Engineer: How does a small helical protein grip a surface where leucines and a proline lie among histidines and charged side chains? It has to cover the nonpolar parts while leaving the polar groups with partners or water. That is the problem at this site on mitochondrial glutaredoxin-2 from Dipnotetrapodomorpha.

The target sequence is MPVGSRMGSLQSTSVGLSNDAAVSQIQNIISDNCVVIFSKTTCPYCKMAKKLFEGLNVNYTAVELDTNTNGSLFQDILEQMTGGRTVPRVFINGTCVGGATDTQRLHDEGKLLPLVHQCQIKANS

The starting minibinder is QSAEELAEEIIRILDEVIREKGSPVFEQYREYFRNVIRRAAARGASRERLLRIMRNMLEFLLQ

Here is the predicted structure of the unmutated complex.
């Protein structure tokens, strides 16, 4: 059975993502990308986290929840997964490290780039 | 010994460890470690905090 005319176009003709589909999508995003920042475009702490990785010359994937059709659903799921609904929600190598303050703390302790190293090599190969 | 002087001593130790490892993987972290340690010293980190940061970096380098 076809998944519609194209895999991507199926979502444009149906109601929003189911809870299970959204969980799978989040899990794929955080497993496929070394650094993922669930973010909102207007959030100062989100900019702080982004600038931290940019200053380290570390590539990151930002998922902007305020412009995403499923953004609110993603926040609900992130709260269930991590215990926090606030943005940013930062994942490194598939594991939530917390928000902007938590990420900064890892950096201040000399631990942030070593943690990224575990998947930066994987992402670059 | 000032925090800045200690920071530079720590940097010299880390640079030597990275050089002895001889691995391109660890060489790429030289500038990162320097920046973290210098920033901590400039912000008034205690001796104990600077040495703890060095320990974290050494644990990574010597794994």
């Amino acid at each position: 059975m076809p998944v519609g005319s194209r895999m991507g176009s199926l979502q444009s003709t149906s109601v929003g993502l189911s809870n299970d589909a959204a969980v799978s999508q989040i899990q794929n995003i955080i497993s496929d990308n070394c650094v993922v920042i669930f973010s909102k475009t207007t959030c100062p702490y989100c900019k702080m986290a982004k600038k931290l990785f940019e200053g380290l010359n570390v590539n990151y994937t930002a998922v902007e929840l305020d412009t995403n059709t499923n953004g609110s659903l993603f926040q609900d799921i992130l709260e269930q997964m991590t215990g926090g609904r606030t943005v940013p929600r930062v994942f490194i190598n598939g594991t939530c490290v917390g928000g902007a303050t938590d990420t900064q703390r890892l950096h201040d302790e000399g631990k942030l780039l070593p943690l990224v190293h575990q998947c930066q090599i994987k992402a670059n190969s | 010994q000032s925090a800045e002087e200690l920071a530079e001593e720590i940097i010299r130790i880390l640079d030597e460890v990275i050089r002895e490892k001889g691995s391109p993987v660890f060489e790429q972290y030289r500038e990162y470690f320097r920046n973290v340690i210098r920033r901590a010293a400039a912000r008034g980190a205690s001796r104990e905090r600077l040495l703890r940061i060095m320990r974290n970096m050494l644990e990574f380098l010597l794994q």

Analyst: Every structure and binding outcome here is predicted, and none is measured. The binder engages through its second and third helices. On helix 2, Val25 touches target His117 and Ile121, while Tyr29 lies against target Leu113 and His117 and hydrogen-bonds to the histidine. Binder Tyr32 nestles among target Leu56, His107 and Leu113, and Arg39 forms a salt bridge with target Asp108.

On helix 3, Ile53 rests against target Glu109. Binder Asn56 hydrogen-bonds to that residue's backbone and touches target Lys111, and Phe60 covers target Pro114 and His117. This design is the baseline until a mutated binder improves on it.

Engineer: What happens in the first trial, Arg39Ser?

Analyst: Computed binding goes down. Serine is too short to reach as arginine does and has no charge to offer target Asp108. Losing the salt bridge is the likely cause, though the variant has no reliable bound structure to inspect.

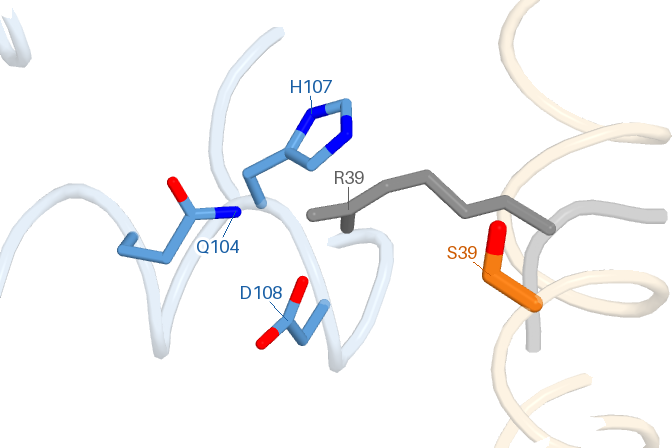
Arg39Ser near target Gln104, His107 and Asp108, with the old side chain gray, the new one orange and target residues blue. Each close-up shows one of several predicted models, with close polar atoms joined by dashes; the discussion ignores those that don't recur across predictions.

Engineer: And Tyr29Glu/Val36Ile/Phe60Asn?

Analyst: It comes out far behind in the prediction, with no dependable placement. The rings covering target Leu113, Pro114 and His117 give way to smaller polar groups, which probably cover them poorly. Binder Val36, on helix 2, grows at the same time, so the blame cannot be divided.

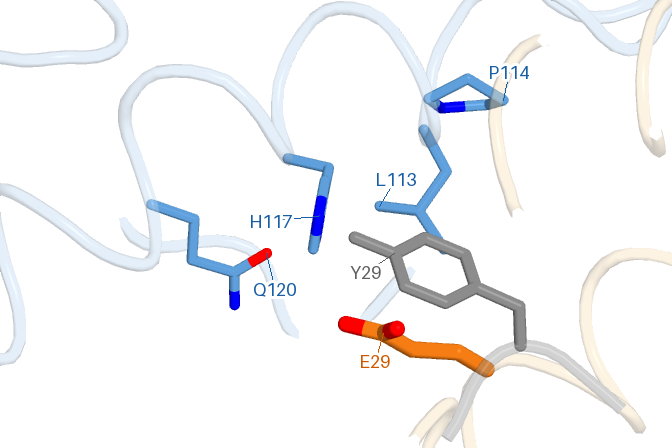
Tyr29Glu laid onto the earlier design's pose, near target Leu113, Pro114 and His117.

Engineer: How does Arg39His fare?

Analyst: It falls behind in the prediction, and its docking is uncertain. Histidine is shorter than arginine and mostly neutral, so, like serine, it presumably cannot replace the salt bridge to target Asp108.

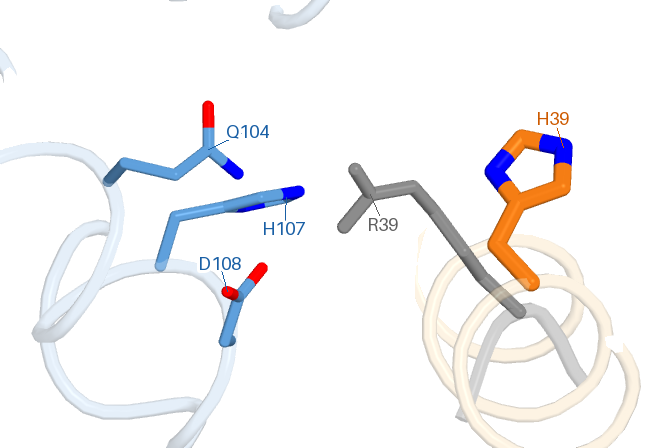
Arg39His beside target Gln104, His107 and Asp108.

Engineer: What about Tyr32Ser/Val36Glu?

Analyst: Computed binding drops sharply, and no clear complex emerges. Serine removes the ring lying among target Leu56, His107 and Leu113. Glutamate puts a negative charge where valine grazes target His107, Asp108 and Gly110. Lost packing and repulsion from the aspartate could both contribute.

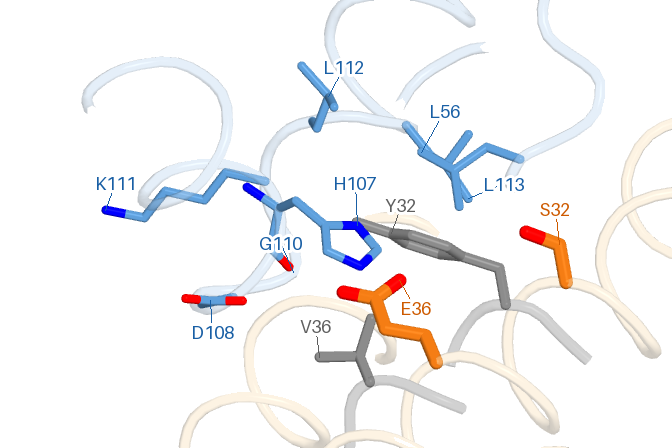
Tyr32Ser/Val36Glu with target Leu56, His107, Asp108, Gly110 and Leu113.

Engineer: What does Tyr32Phe/Ile53Val/Phe60Val do?

Analyst: It lands far behind in the prediction. The replacements are all nonpolar, but each takes something away: a hydroxyl near target His107, a carbon against target Glu109, and a ring over target Pro114 and His117. No trustworthy arrangement remains, which suggests that hydrophobic character alone is not enough.

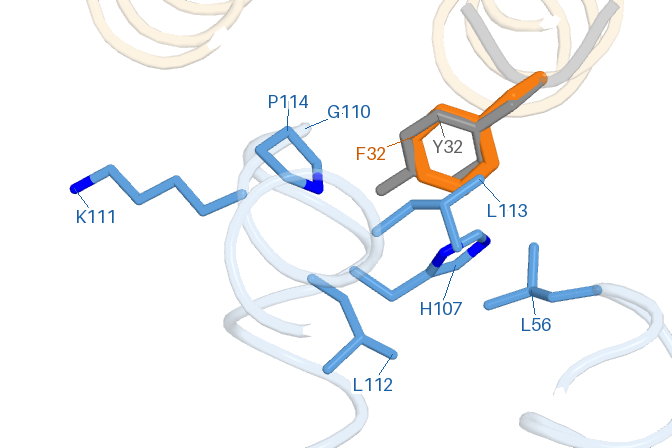
Tyr32Phe overlaid on the earlier pose, among target Leu56, His107 and Leu113.

Engineer: And the trial with Tyr29Leu/Tyr32Thr?

Analyst: Computed binding goes down steeply, leaving the binder's position unresolved. Both tyrosines lean on target Leu113, and the smaller replacements probably cannot span the same surface. Leucine also cannot make the side-chain hydrogen bond to target His117.

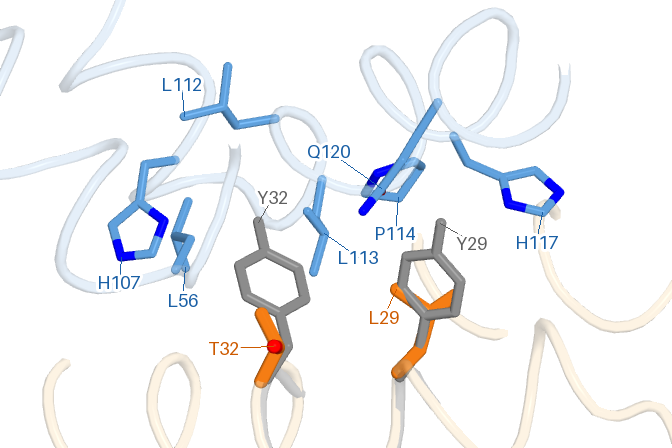
Tyr29Leu/Tyr32Thr overlaid on the earlier pose, with target Leu56, His107, Leu113 and His117.

Engineer: What comes of Val36Phe?

Analyst: A large fall in computed binding. Valine only brushes target His107, Asp108 and Gly110, but light contact need not mean spare room. A phenyl ring may crowd the interface, although there is no firm bound model to confirm a clash.

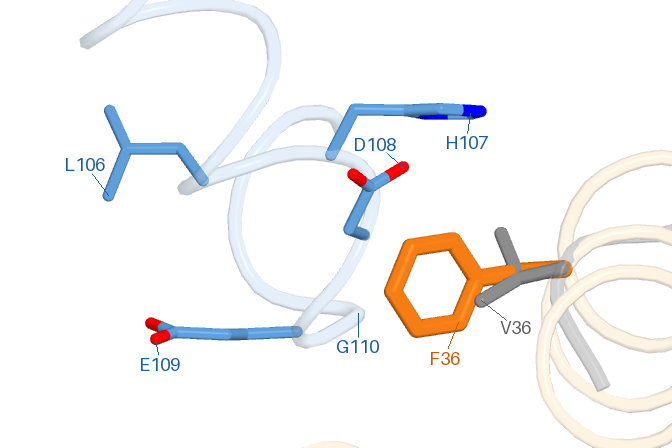
Val36Phe overlaid on the earlier pose, beside target His107, Asp108 and Gly110.

Engineer: How about Ile53Tyr/Phe60Val?

Analyst: This pair comes out well behind in the prediction and cannot be placed with confidence. Tyrosine adds bulk where isoleucine meets target Glu109, while valine withdraws the ring from target Pro114 and His117. Crowding, a gap or both could be responsible.

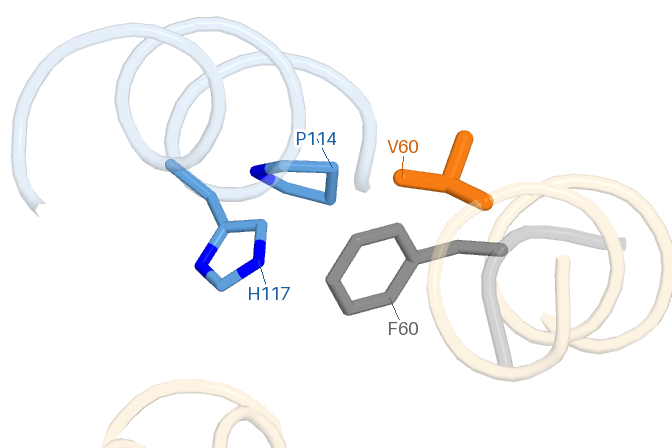
Phe60Val overlaid on the earlier pose, facing target Pro114 and His117.

Engineer: What about Tyr29Thr/Tyr32Phe/Ile53Lys?

Analyst: Computed binding goes far down. Lysine could in principle pair with target Glu109, but no credible complex supports that. The variant also gives up isoleucine's packing, the ring against target Leu113 and His117, and the hydroxyl near target His107, and these effects cannot be separated.

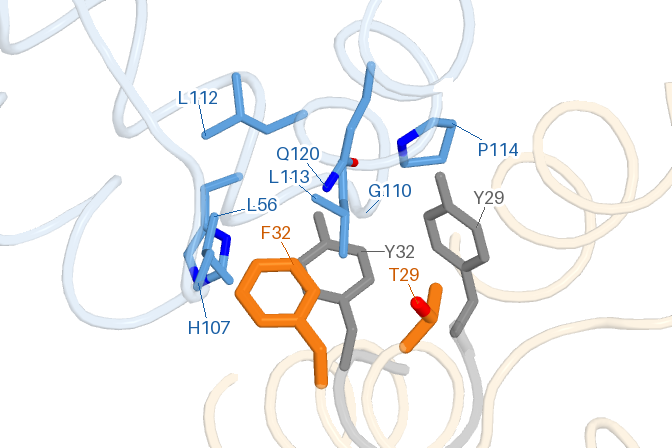
Tyr29Thr/Tyr32Phe overlaid on the earlier pose, with target Leu56, His107 and Leu113.

Engineer: And Tyr29Asp/Tyr32Gln/Arg39Leu?

Analyst: The prediction puts it far behind, without a settled binding mode. Polar groups replace the rings around target Leu113, and a nonpolar group replaces the partner of target Asp108. The chemistry seems mismatched in both places.

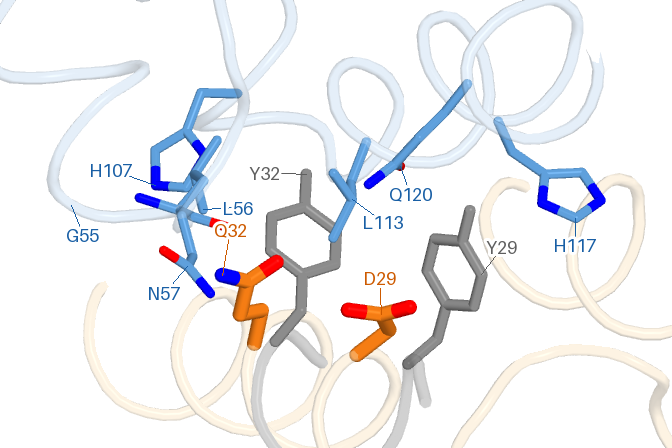
Tyr29Asp/Tyr32Gln overlaid on the earlier pose, near target Leu56, His107, Leu113 and His117.

Engineer: Where does Val36Ser/Ile53Arg land?

Analyst: Far behind in the prediction, with its contacts uncertain. Arginine might seem suited to target Glu109, but a glutamate also has a nonpolar stem, which isoleucine may be using. Serine meanwhile removes nonpolar surface near target Gly110. The starting design remains the baseline.

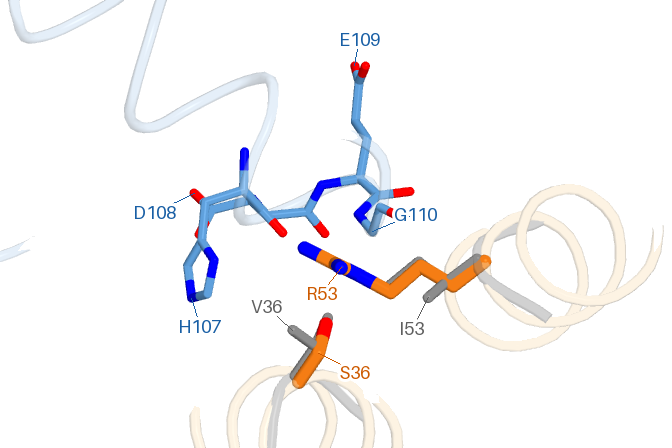
Val36Ser/Ile53Arg overlaid on the earlier pose, with target His107, Asp108, Glu109 and Gly110.

Engineer: What does Val25Glu do?

Analyst: Computed binding goes up. Where valine touches target His117 and Ile121, glutamate lets go of the isoleucine but stays against the histidine and hydrogen-bonds to it. Binder Tyr32 also gains contact with target Gly110. A carboxylate is a good acceptor for a histidine NH, which plausibly explains the gain. Val25Glu joins the baseline.

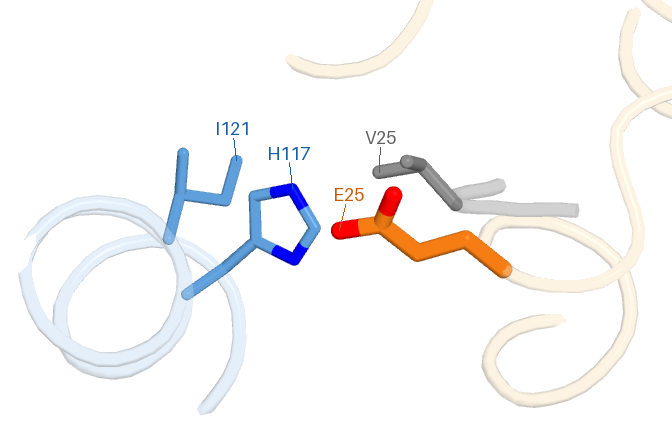
Val25Glu beside target His117 and Ile121.

Engineer: And Tyr32Phe on that baseline?

Analyst: Computed binding falls heavily, and the binder has no assured placement. In this baseline the tyrosine contacts target Leu56, His107, Gly110 and Leu113, and hydrogen-bonds to the side chain and backbone of that histidine. Phenylalanine lacks only the hydroxyl, so this trial points to that group as an anchor for the ring.

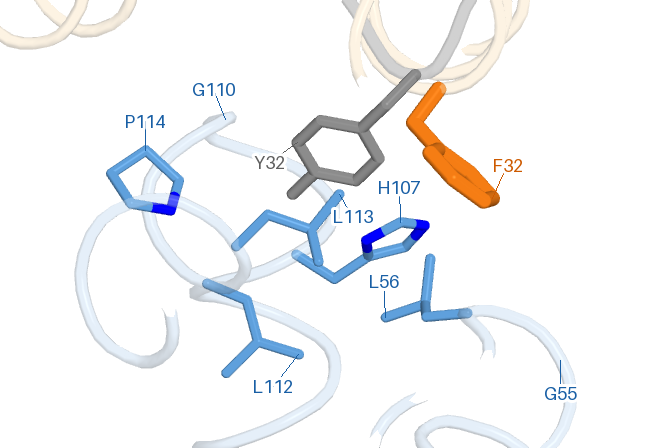
Tyr32Phe among target Leu56, His107, Gly110 and Leu113.

Engineer: How does Glu20Arg/Phe26Lys fare?

Analyst: Computed binding is about level. Binder position 20, on helix 1, makes no lasting target contact with either charge, and position 26, on helix 2, only skims target His117 before and after. The interface seems largely indifferent, and the pair is not kept.

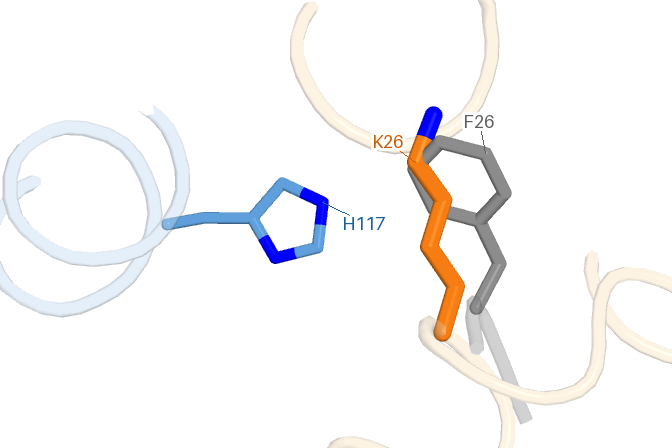
Phe26Lys near target His117.

Engineer: What about Phe60Lys?

Analyst: It comes out far behind in the prediction, with no convincing bound arrangement. Phenylalanine offers a flat face to the rings of target Pro114 and His117, which a flexible, charged lysine probably cannot match. That fits the earlier combinations with asparagine or valine here.

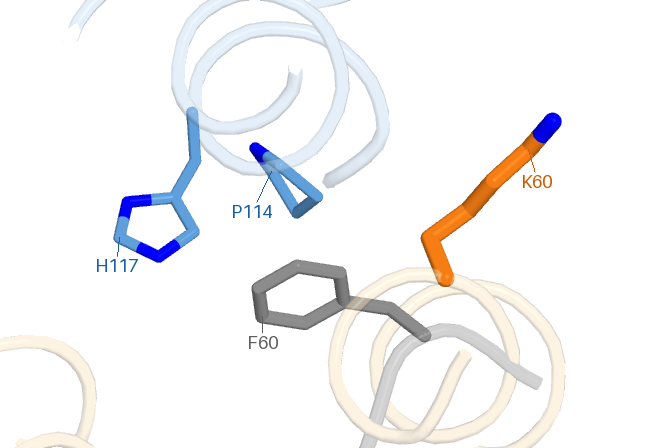
Phe60Lys facing target Pro114 and His117.

Engineer: And Glu25Ala/Val36Met?

Analyst: Computed binding goes down a long way, and the complex is poorly defined. Alanine forfeits the hydrogen bond to target His117, while methionine lengthens the side chain beside target His107, Asp108 and Gly110. Crowding would agree with Val36Phe, but either mutation could be at fault.

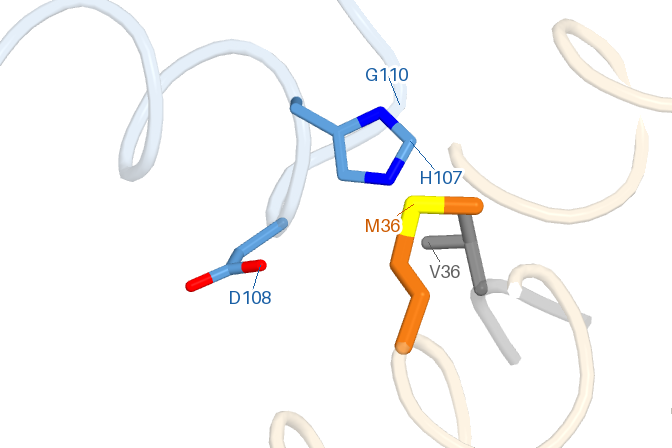
Val36Met beside target His107, Asp108 and Gly110.

Engineer: What happens with Glu4Arg/Ile18Phe/Phe26Lys?

Analyst: It comes out ahead in the prediction. Binder positions 4 and 18, on helix 1, have no persistent target contact before or after, and position 26 loses its faint touch on target His117. Elsewhere, binder Phe33 now meets target Pro114. Altered packing within the binder may bring that about, but no single mutation can take the credit. All three enter the baseline.

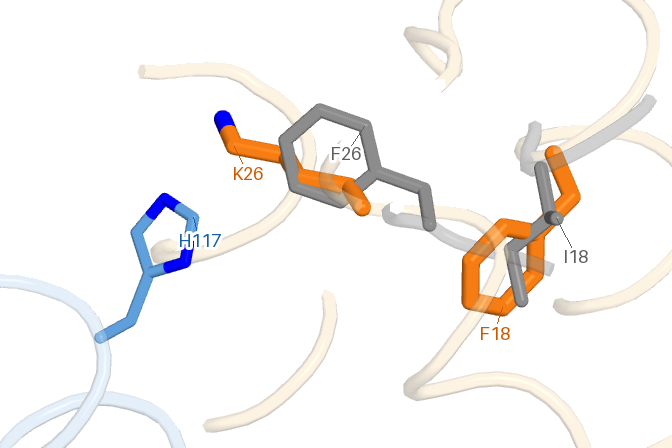
Ile18Phe/Phe26Lys with target His117.

Engineer: How about Leu62Asn?

Analyst: Computed binding goes down, so the baseline stays. Neither residue at this position near the end of helix 3 holds a contact with the target, and the contacts do not explain the loss.

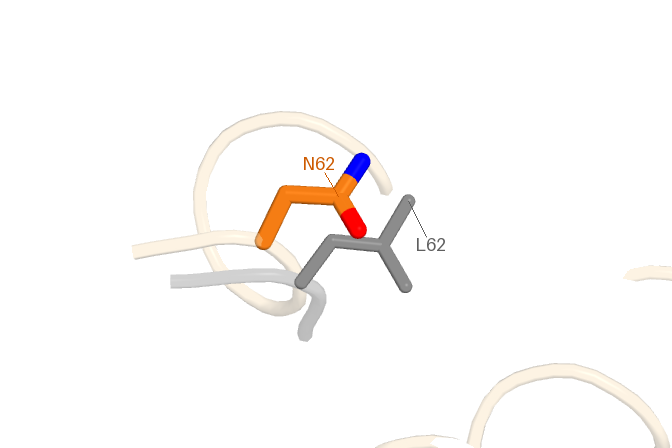
Leu62Asn, with no target residue close enough to be drawn.

Engineer: And Met57Ile/Leu62Asn?

Analyst: Computed binding goes up, and both mutations are kept. Binder Met57, on helix 3, grazes target Gly110, whereas neither Ile57 nor Asn62 keeps any target contact. Since Leu62Asn alone falls behind, Met57Ile makes the difference in this background. The contacts do not show why, though a better fit between the binder's helices is possible.

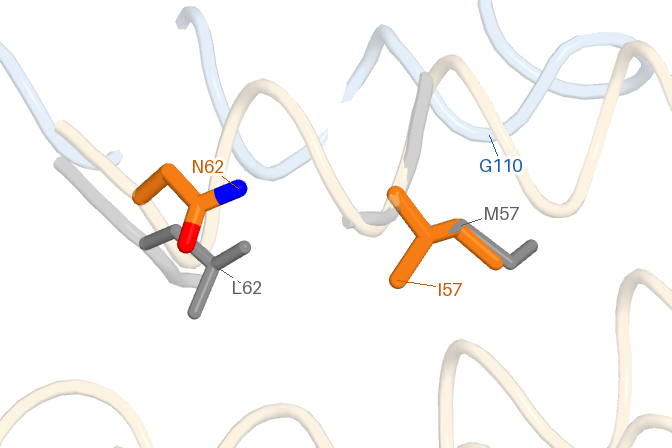
Met57Ile/Leu62Asn with target Gly110.

Engineer: Which design is best overall?

Analyst: The one carrying Glu4Arg/Ile18Phe/Val25Glu/Phe26Lys/Met57Ile/Leu62Asn. It comes out far ahead of the start in the prediction, with a confidently modelled interface.

Its sequence is QSARELAEEIIRILDEVFREKGSPEKEQYREYFRNVIRRAAARGASRERLLRIMRNILEFLNQ

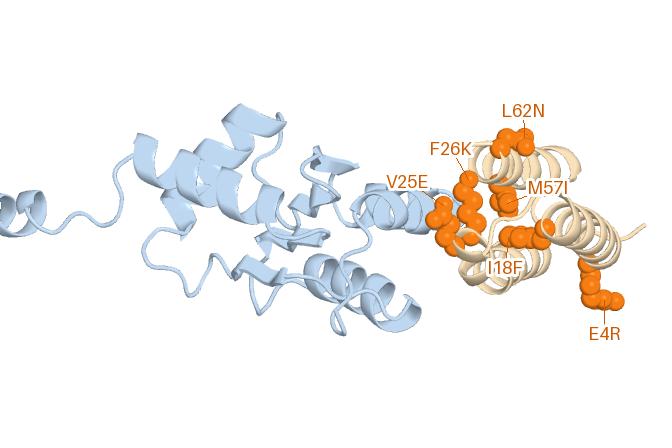
The whole final complex, with the target pale blue, the binder pale orange and side chains that differ from the start as orange spheres.

Engineer: So what does this target want from a binder?

Analyst: The predictions favor aromatic rings over the nonpolar patch, with hydrogen bonds to the histidines beside it. Binder Tyr32 covers target Leu56 and Leu113 and bonds to target His107, and its hydroxyl appears essential. Binder Tyr29 similarly covers target Leu113 and bonds to target His117, though it is only ever changed alongside other positions. Binder Phe60 lies over target Pro114 and His117, with binder Phe33 joining it on the proline.

Around these rings, they favor a long, positive Arg39, which pairs with target Asp108 and in the final model also hydrogen-bonds to target His107. Glutamate is preferred to valine at binder position 25, although the final model shows it only resting against target His117, without the hydrogen bond. Binder Val36 stays small and nonpolar against target Gly110, Ile53 lies along target Glu109, and Asn56, which is never varied, bonds to that glutamate's backbone.

The predictions argue against shrinking the interface rings or swapping them for charges, removing the charge at binder position 39, and putting a bulky ring at binder position 36. They favor keeping that contact face while exploring the positions behind it, where mutations can raise computed binding without touching the target.